A tyrosine on a loop, close to acidic residues and short strands, marks this site on the target, a DUF1292 domain-containing protein from Bacillaceae. The binder is a nanobody of 114 residues. Every structure and outcome here is computed, and none is measured.

Target sequence: MNIKETDLLREKYGSEITLYDEEDQEHLFHLLMELEFDGKHYAYFQSPDAEEGEIEVLKVEQLADGELELRYIDDNEWEDASEIFDIWTNKYD

Starting binder: QVQLVESGGGLVQAGGSLRLSCAASGSTSGIRRMGWYRQAPGKQRELVAAINSLGIILYADSVKGRFTLSRDNAKNTVYLQMNSLKPEDTAVYYCNVIADGGYWGQGTQVTVSS

Modelled complex:
């Protein structure tokens, strides 16, 4: 399995990322890890109100101008990204 | 099981507006995310906008500032207000719900003429 840790989002924005809710209130997400697999880049966050151990996973897209965009992933991608995270973190236990 | 009912598509001239609606019914208590994808002919399906259980909304860069996602939690319904429509917004728009698995609407055609 060709999984690679990366730091593209962390290097540009650091380990705490602000996301906004439907009322424009700020929520601070803590970036735990970035993994690349099969040409796709996933970022794993602990959300501000999640129970311990709950991980939000977002896809990182690099735009044509070099900016980074966070996107929600679909159901199949979520299962793959979660499995990759579990494999990677258990690899170092 | 979650059932999705989509509405609001159609034909509109460039610069016009449309509002899409997607109502979820059935086993809705486990819904973690609702939103919209779109697929133009010959292209891959892409995320347009979605909202998670915390209310965090993420948009595709190409629609930011023009499209607004909103929801009515009491009705398990999301709305996509599409303003300043462009011909490149022409696509089939799919409602998507993530719960115990992924659920998709049948799709609604949006056509923006120049």
């Amino acid at each position: 399995m060709n999984i690679k840790e990366t730091d593209l989002l962390r290097e540009k924005y650091g380990s705490e990322i602000t996301l906004y809710d439907e009322e424009d209130q700020e929520h601070l997400f803590h970036l735990l890890m970035e993994l690349e697999f099969d040409g796709k880049h996933y970022a794993y966050f602990q959300s501000p109100d999640a129970e311990e151990g709950e991980i939000e996973v977002l896809k990182v897209e690099q735009l044509a101008d070099g900016e980074l965009e966070l996107r929600y992933i679909d159901d199949n991608e979520w299962e793959d990204a979660s499995e990759i995270f579990d494999i990677w973190t258990n690899k170092y236990d | 099981q979650v059932q999705l009912v989509e509405s609001g598509g159609g034909l509109v001239q460039a610069g016009g507006s449309l509002r899409l609606s997607c109502a979820a019914s059935g086993s809705t208590s486990g819904i973690r995310r609702m939103g919209w994808y779109r697929q133009a002919p010959g292209k891959q399906r892409e995320l347009v906008a979605a909202i998670n259980s915390l209310g965090i909304i993420l948009y595709a860069d190409s629609v930011k500032g023009r499209f607004t996602l909103s929801r009515d939690n009491a009705k398990n319904t999301v709305y996509l207000q599409m303003n300043s429509l462009k011909p490149e917004d022409t696509a089939v728009y799919y409602c998507n719900v993530i719960a115990d698995g992924g659920y998709w609407g049948q799709g609604t055609q949006v056509t923006v003429s120049s």

Residues are numbered sequentially along each chain, not by an antibody scheme. Every change is made to the incumbent, the best binder so far, and is carried forward only where stated.

## Trial 1

Q: Binder Ala99, in CDR3, has no lasting target contact. Is changing alanine 99 to lysine expected to keep, gain or lose binding?

A: It is likely to lose binding. No reliable binding pose emerges, and the contacts do not explain why.

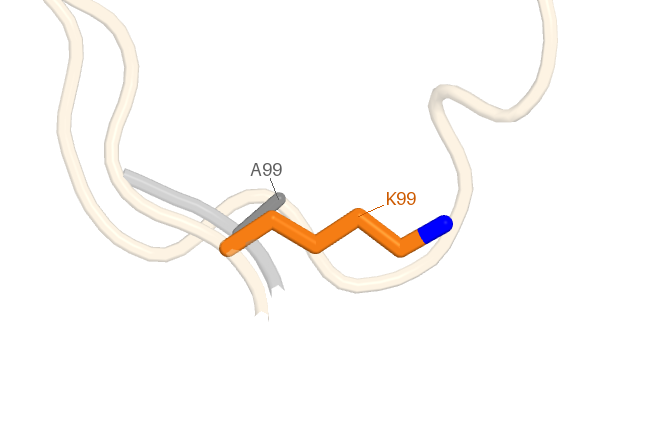
Alanine 99 to lysine, overlaid on the earlier pose, with the old side chain gray, the new orange, and no target residue (blue in close-ups) near enough to draw. In every panel, a dashed line is a polar contact in that particular model; the text follows the consensus of the predictions, so the two can differ.

## Trial 2

Q: Binder Asp100 also lacks a steady partner. Does changing aspartate 100 to serine improve predicted binding?

A: It appears not; binding stays about the same. Serine finds no partner either, and a new salt bridge from binder Lys64 to target Glu69 brings no evident benefit.

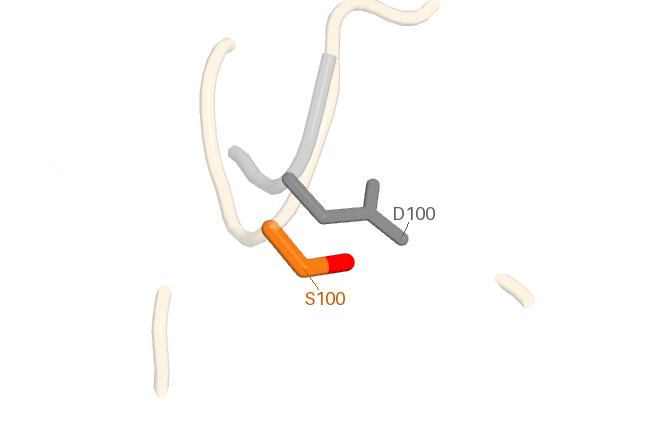
Aspartate 100 to serine, with no target residue near enough to draw.

## Trial 3

Q: In CDR2, Gly55 pairs backbones with target Glu22, while Ile56 rests against target Leu19, Asp21, His27 and Phe29 and hydrogen-bonds through its backbone to target Tyr72. Where does changing glycine 55 to aspartate and isoleucine 56 to valine land relative to the incumbent?

A: Far below it in prediction, with no dependable pose. Aspartate may strain the turn, or valine may underfill the hydrophobic patch; the two effects cannot be separated.

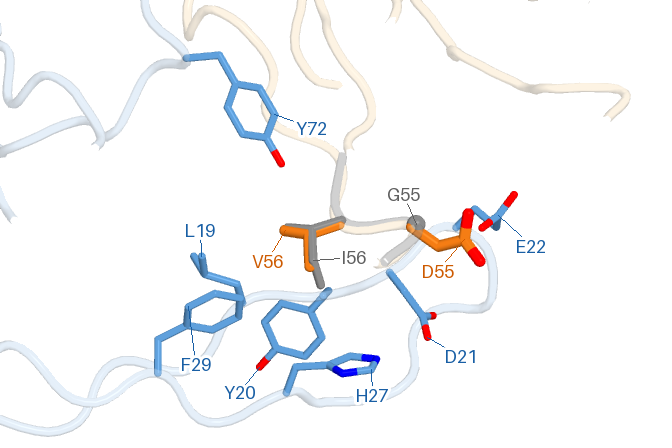
Glycine 55 to aspartate and isoleucine 56 to valine, overlaid near target Leu19, Glu22, Phe29 and Tyr72.

## Trial 4

Q: Binder Ile98 leans on target Asp75. Should changing isoleucine 98 to glycine keep, gain or lose binding?

A: It is likely to keep it. That contact disappears, as does binder Asp61's backbone hydrogen bond to target Glu69, suggesting that neither contributes much here.

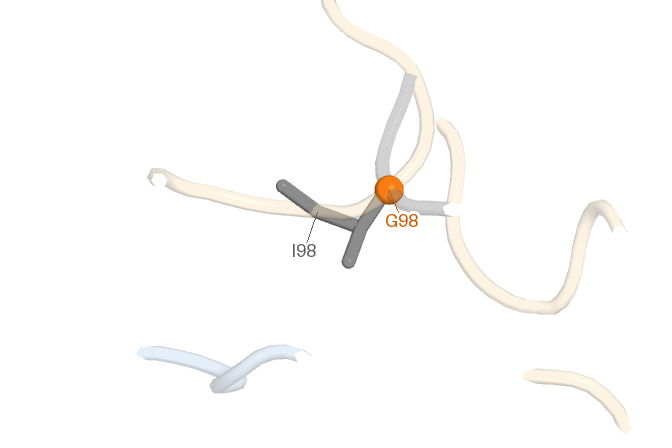
Isoleucine 98 to glycine, overlaid on the new pose, with no target residue in range.

## Trial 5

Q: Binder Ile57 pairs backbones with target Tyr20 and touches target Glu22. Is the binder improved by changing isoleucine 57 to tyrosine?

A: It appears not; predicted binding worsens sharply, and the pose becomes uncertain. Branched isoleucine suits an extended backbone, so replacing it may unsettle the pairing with the target's strand.

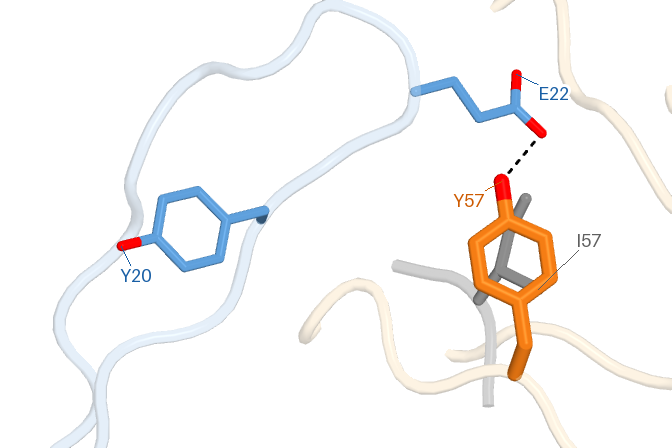
Isoleucine 57 to tyrosine, beside target Tyr20 and Glu22.

## Trial 6

Q: Binder Leu58 nestles against the target's own Leu58, Arg71 and Tyr72. Where does changing leucine 58 to methionine place the design?

A: On par with the incumbent, as modelled. Methionine keeps those partners and adds target Leu70, while contacts elsewhere come and go. A flexible hydrophobic chain of similar size seems an even trade.

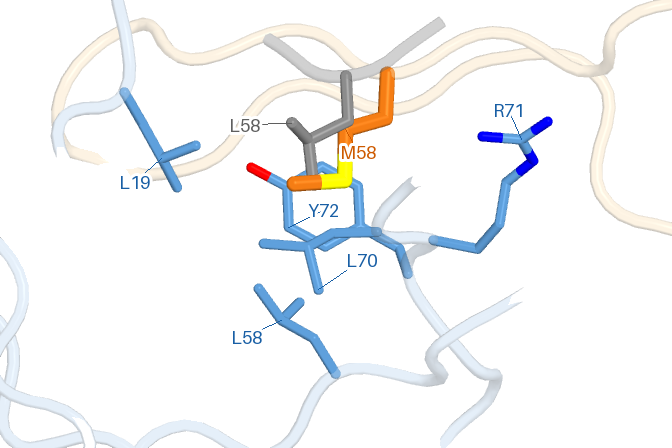
Leucine 58 to methionine, among target Leu58, Leu70, Arg71 and Tyr72.

## Trial 7

Q: Binder Leu54 only grazes target Asp21, Phe29, Ser47 and Asp49. Is binding expected to hold, rise or fall on changing leucine 54 to arginine?

A: It is likely to hold. Arginine hydrogen-bonds to target Ser47 and forms a salt bridge with target Glu54. At the rim, such bonds may only repay the cost of displacing water.

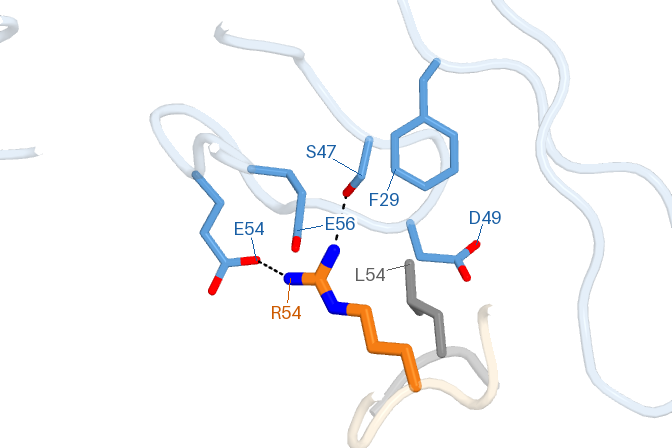
Leucine 54 to arginine, near target Phe29, Ser47 and Glu54.

## Trial 8

Q: Binder Asn52 lies against target Tyr72 and hydrogen-bonds to it. Does changing asparagine 52 to serine help?

A: Apparently not; predicted binding is far worse, with no trustworthy pose. Serine is also polar, but is probably too short to supply the same bond and packing.

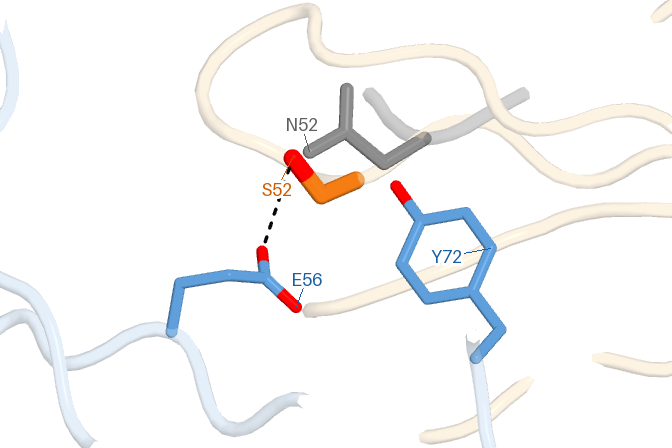
Asparagine 52 to serine, beside target Glu56 and Tyr72.

## Trial 9

Q: Binder Tyr59 brushes target Glu69. Where does changing tyrosine 59 to arginine land against the incumbent?

A: Below it in predicted binding. No firm pose results, despite the opposite charge nearby, and so faint an original contact does not explain the loss.

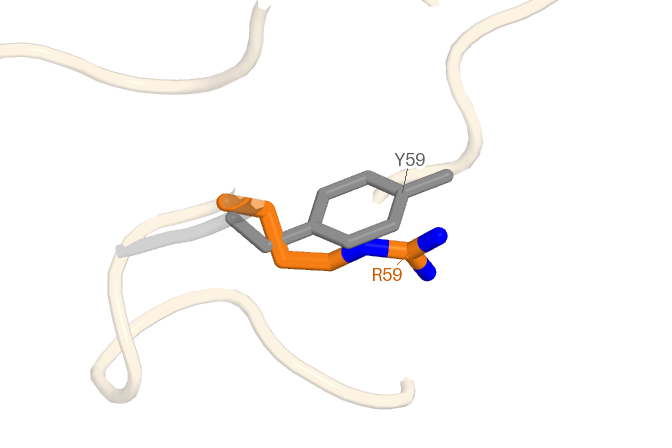
Tyrosine 59 to arginine, with no target residue close enough to show.

## Trial 10

Q: In CDR1, Arg33 lies against target Tyr72 and hydrogen-bonds to target Ile73's backbone; binder Leu58 meets target Leu58, Arg71 and Tyr72. Should changing arginine 33 to tryptophan and leucine 58 to tryptophan keep, gain or lose binding?

A: It is likely to lose a great deal. The binder finds no convincing placement. Either large ring, or both, may crowd target Tyr72.

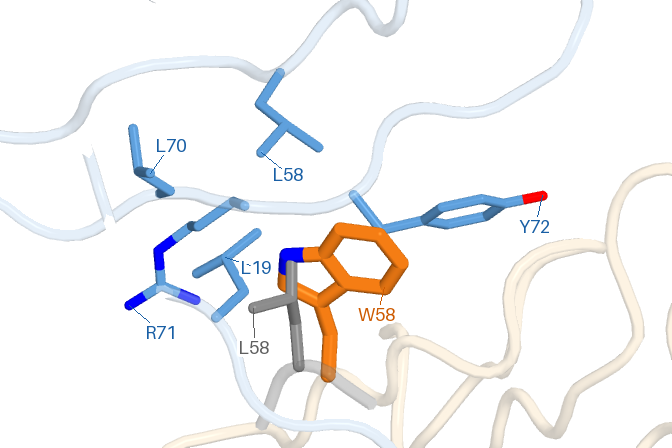
Leucine 58 to tryptophan, among target Leu19, Leu70, Arg71 and Tyr72.

## Trial 11

Q: Binder Arg32 skims target Trp78, and binder Ile56 covers the patch around target Leu19 and Phe29. Is the binder improved by changing arginine 32 to tyrosine and isoleucine 56 to serine?

A: It appears not; modelled binding falls steeply and the pose is unresolved. Losing hydrophobic cover at position 56 is a plausible cause, though the tyrosine may share responsibility.

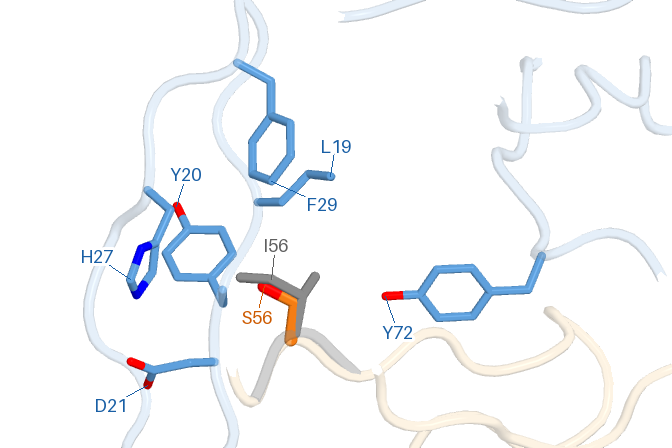
Isoleucine 56 to serine, overlaid near target Leu19, His27 and Phe29.

## Trial 12

Q: Binder Ala50 and Asn52 both touch target Tyr72, the latter with a hydrogen bond. Where does changing alanine 50 to arginine and asparagine 52 to arginine leave the design?

A: Far below the incumbent in prediction, without a reliable pose. Two long, charged chains probably fit poorly around the ring, and losing Asn52 could suffice, as trial 8 suggests.

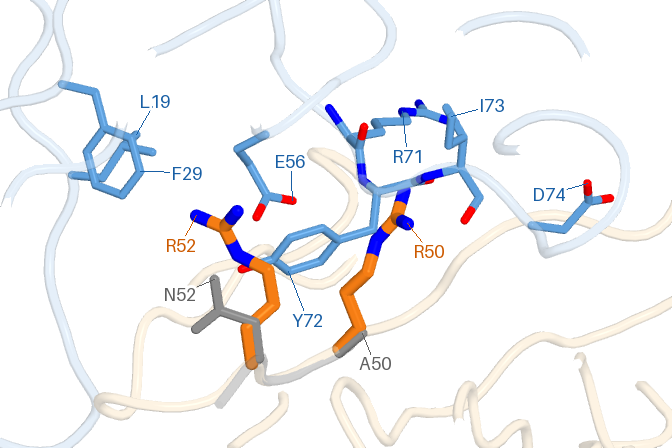
Alanine 50 to arginine and asparagine 52 to arginine, overlaid near target Glu56, Tyr72 and Asp74.

## Trial 13

Q: Binder Arg33 contacts target Tyr72 and the backbone of target Ile73. Is changing arginine 33 to alanine expected to keep, gain or lose binding?

A: It is likely to gain substantially, and this variant becomes the incumbent. Alanine gives up the hydrogen bond but still touches Tyr72. The pose shifts: binder Arg32 forms a salt bridge with target Asp75, and binder Leu47 meets target Glu69, while binder Asp61 and Ile98 lose contacts. Removing bulk may let the binder settle more comfortably around the tyrosine.

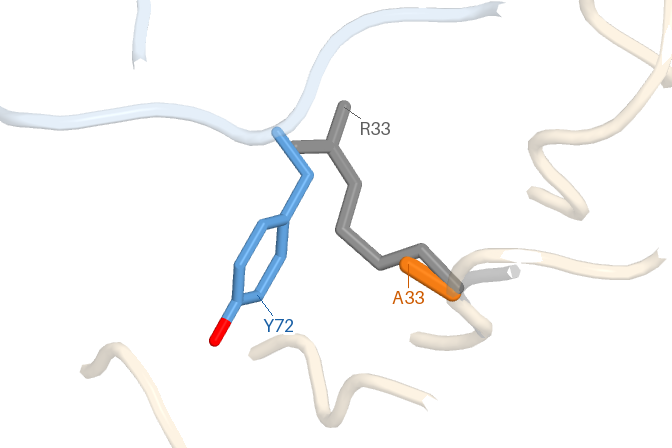
Arginine 33 to alanine, overlaid on the new pose beside target Tyr72.

## Trial 14

Q: Binder Gly55 shares a backbone hydrogen bond with target Glu22. Does changing glycine 55 to valine improve the new incumbent?

A: It appears not; predicted binding is much weaker. The binder adopts a different pose, with valine making no lasting contact. The turn probably needs backbone angles that favor glycine, which also fits trial 3.

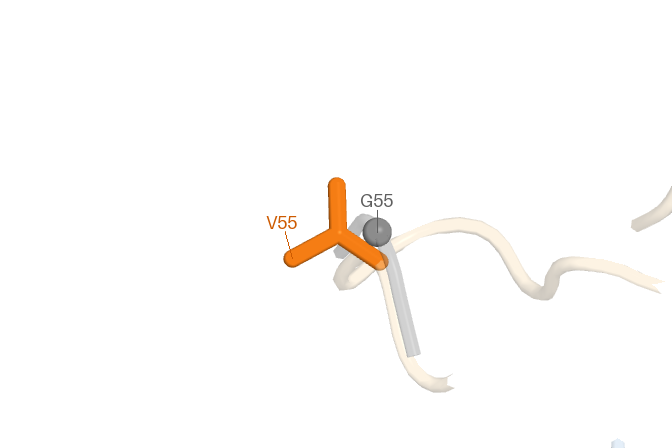
Glycine 55 to valine, overlaid on the new pose, with no target residue in range.

## Trial 15

Q: Binder Ala50 touches target Tyr72, while binder Gly102 scarcely reaches target Asp74. Where does changing alanine 50 to isoleucine and glycine 102 to glutamine land?

A: Above the incumbent in predicted binding, so both changes are carried forward. Isoleucine sits against Tyr72 and glutamine against Asp74. Fuller hydrophobic packing, the added CDR3 contact or both may account for the gain.

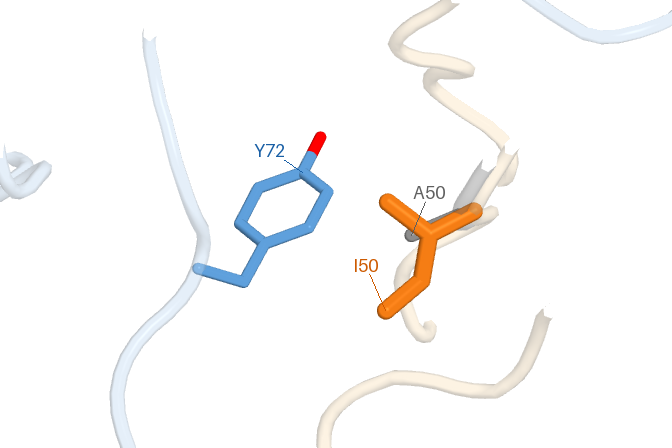
Alanine 50 to isoleucine, beside target Tyr72.

## Trial 16

Q: Binder Ile57 still pairs with target Tyr20 and touches target Glu22. Should binding hold, rise or fall on changing isoleucine 57 to proline?

A: It is likely to fall a long way. Proline trades both contacts for one with target Asp21. It has no backbone amide hydrogen to donate and, like tyrosine earlier, probably disrupts the strand pairing.

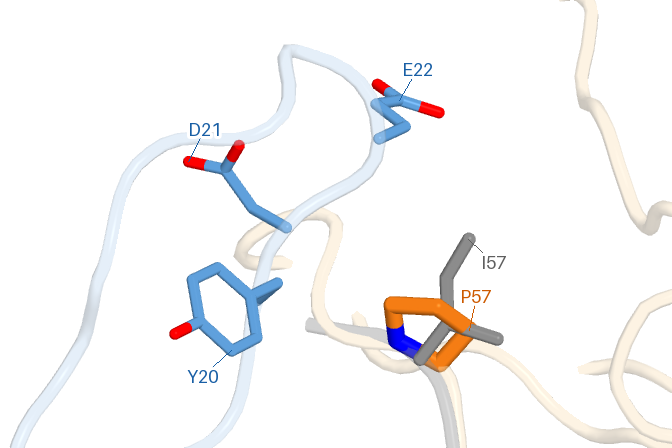
Isoleucine 57 to proline, beside target Tyr20, Asp21 and Glu22.

## Trial 17

Q: Binder Gly101 makes only glancing contact with target Asp74. Is changing glycine 101 to glutamate an improvement?

A: Apparently not; predicted binding is essentially unchanged. Glutamate merely brushes target Asp74 and Asn76. Binder Gln102 gains a backbone hydrogen bond to Asp74, perhaps offsetting binder Arg32's lost contacts with target Ile73 and Trp78.

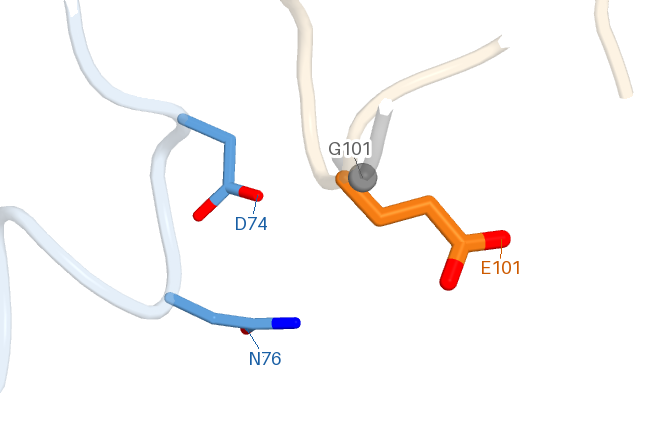
Glycine 101 to glutamate, near target Asp74 and Asn76.

## Trial 18

Q: Binder Ile56 covers target Leu19, His27 and Phe29; binder Leu58 now meets target Leu19, Leu70, Arg71 and Tyr72. Where does changing isoleucine 56 to aspartate and leucine 58 to valine put the design?

A: Far below the incumbent, as computed, with no settled pose. Burying a charge against hydrophobic residues is probably costly, and valine's shorter reach may add to the damage.

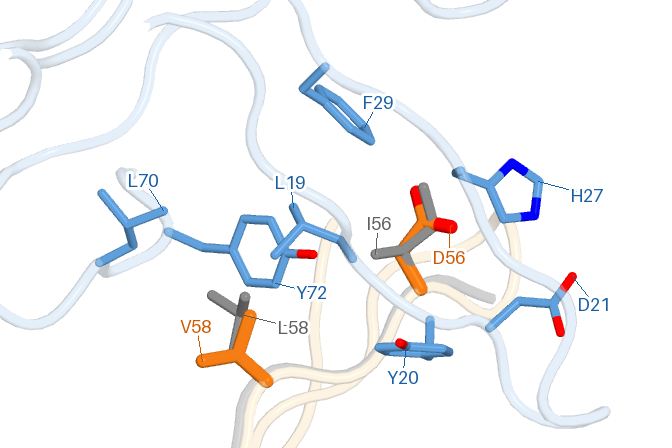
Isoleucine 56 to aspartate and leucine 58 to valine, overlaid near target Leu19, Phe29, Leu70 and Tyr72.

## Trial 19

Q: Binder Ile51 rests against target Glu22. Is changing isoleucine 51 to lysine expected to keep, gain or lose binding?

A: It is likely to lose heavily, even though lysine forms a salt bridge with Glu22. Binder Arg71 stops packing against that glutamate, and binder Asp100 loses its backbone hydrogen bond to target Asn76. Isoleucine may brace CDR2 in a way that neither the charge pair nor new framework contacts can replace.

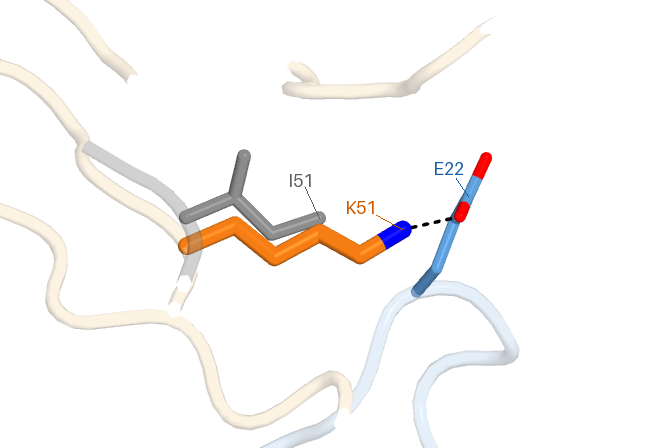
Isoleucine 51 to lysine, beside target Glu22.

## The best design

The best design comes from trial 15 and combines arginine 33 to alanine, alanine 50 to isoleucine and glycine 102 to glutamine. It is predicted to bind far better than the start, with a confidently modelled interface.

Final binder: QVQLVESGGGLVQAGGSLRLSCAASGSTSGIRAMGWYRQAPGKQRELVAIINSLGIILYADSVKGRFTLSRDNAKNTVYLQMNSLKPEDTAVYYCNVIADGQYWGQGTQVTVSS

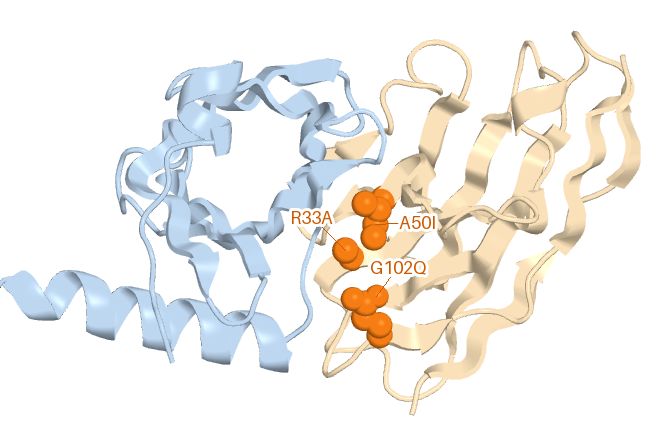
The final complex, with the target pale blue, the binder pale orange and the changed side chains as orange spheres.

## What this target wants

The predictions favor a close but uncrowded fit around target Tyr72. On the binder, that means small alanine at 33, hydrogen-bonding asparagine at 52, and leucine or methionine at 58. Isoleucine at 50 and glutamine at 102 are favored together, with their separate contributions unknown.

They also favor an intact CDR2 backbone pairing with target Tyr20 and Glu22, supported by binder Gly55, Ile51 and Ile57. Binder Ile56 covers target Leu19, His27 and Phe29 and seems worth keeping, though it is only ever changed alongside another residue. In the final model, binder Arg32 and Arg71 supply salt bridges to target Asp75 and Glu22, respectively.

Binder positions 54, 98, 100 and 101 tolerate the changes tried. The predictions argue against very bulky or long, charged side chains around target Tyr72, polar replacements on the hydrophobic patch, and disturbing the CDR2 turn. Although the target is acidic, added positive charge at binder position 51, 59 or 99 lowers predicted binding, so fit appears to matter more than an extra salt bridge.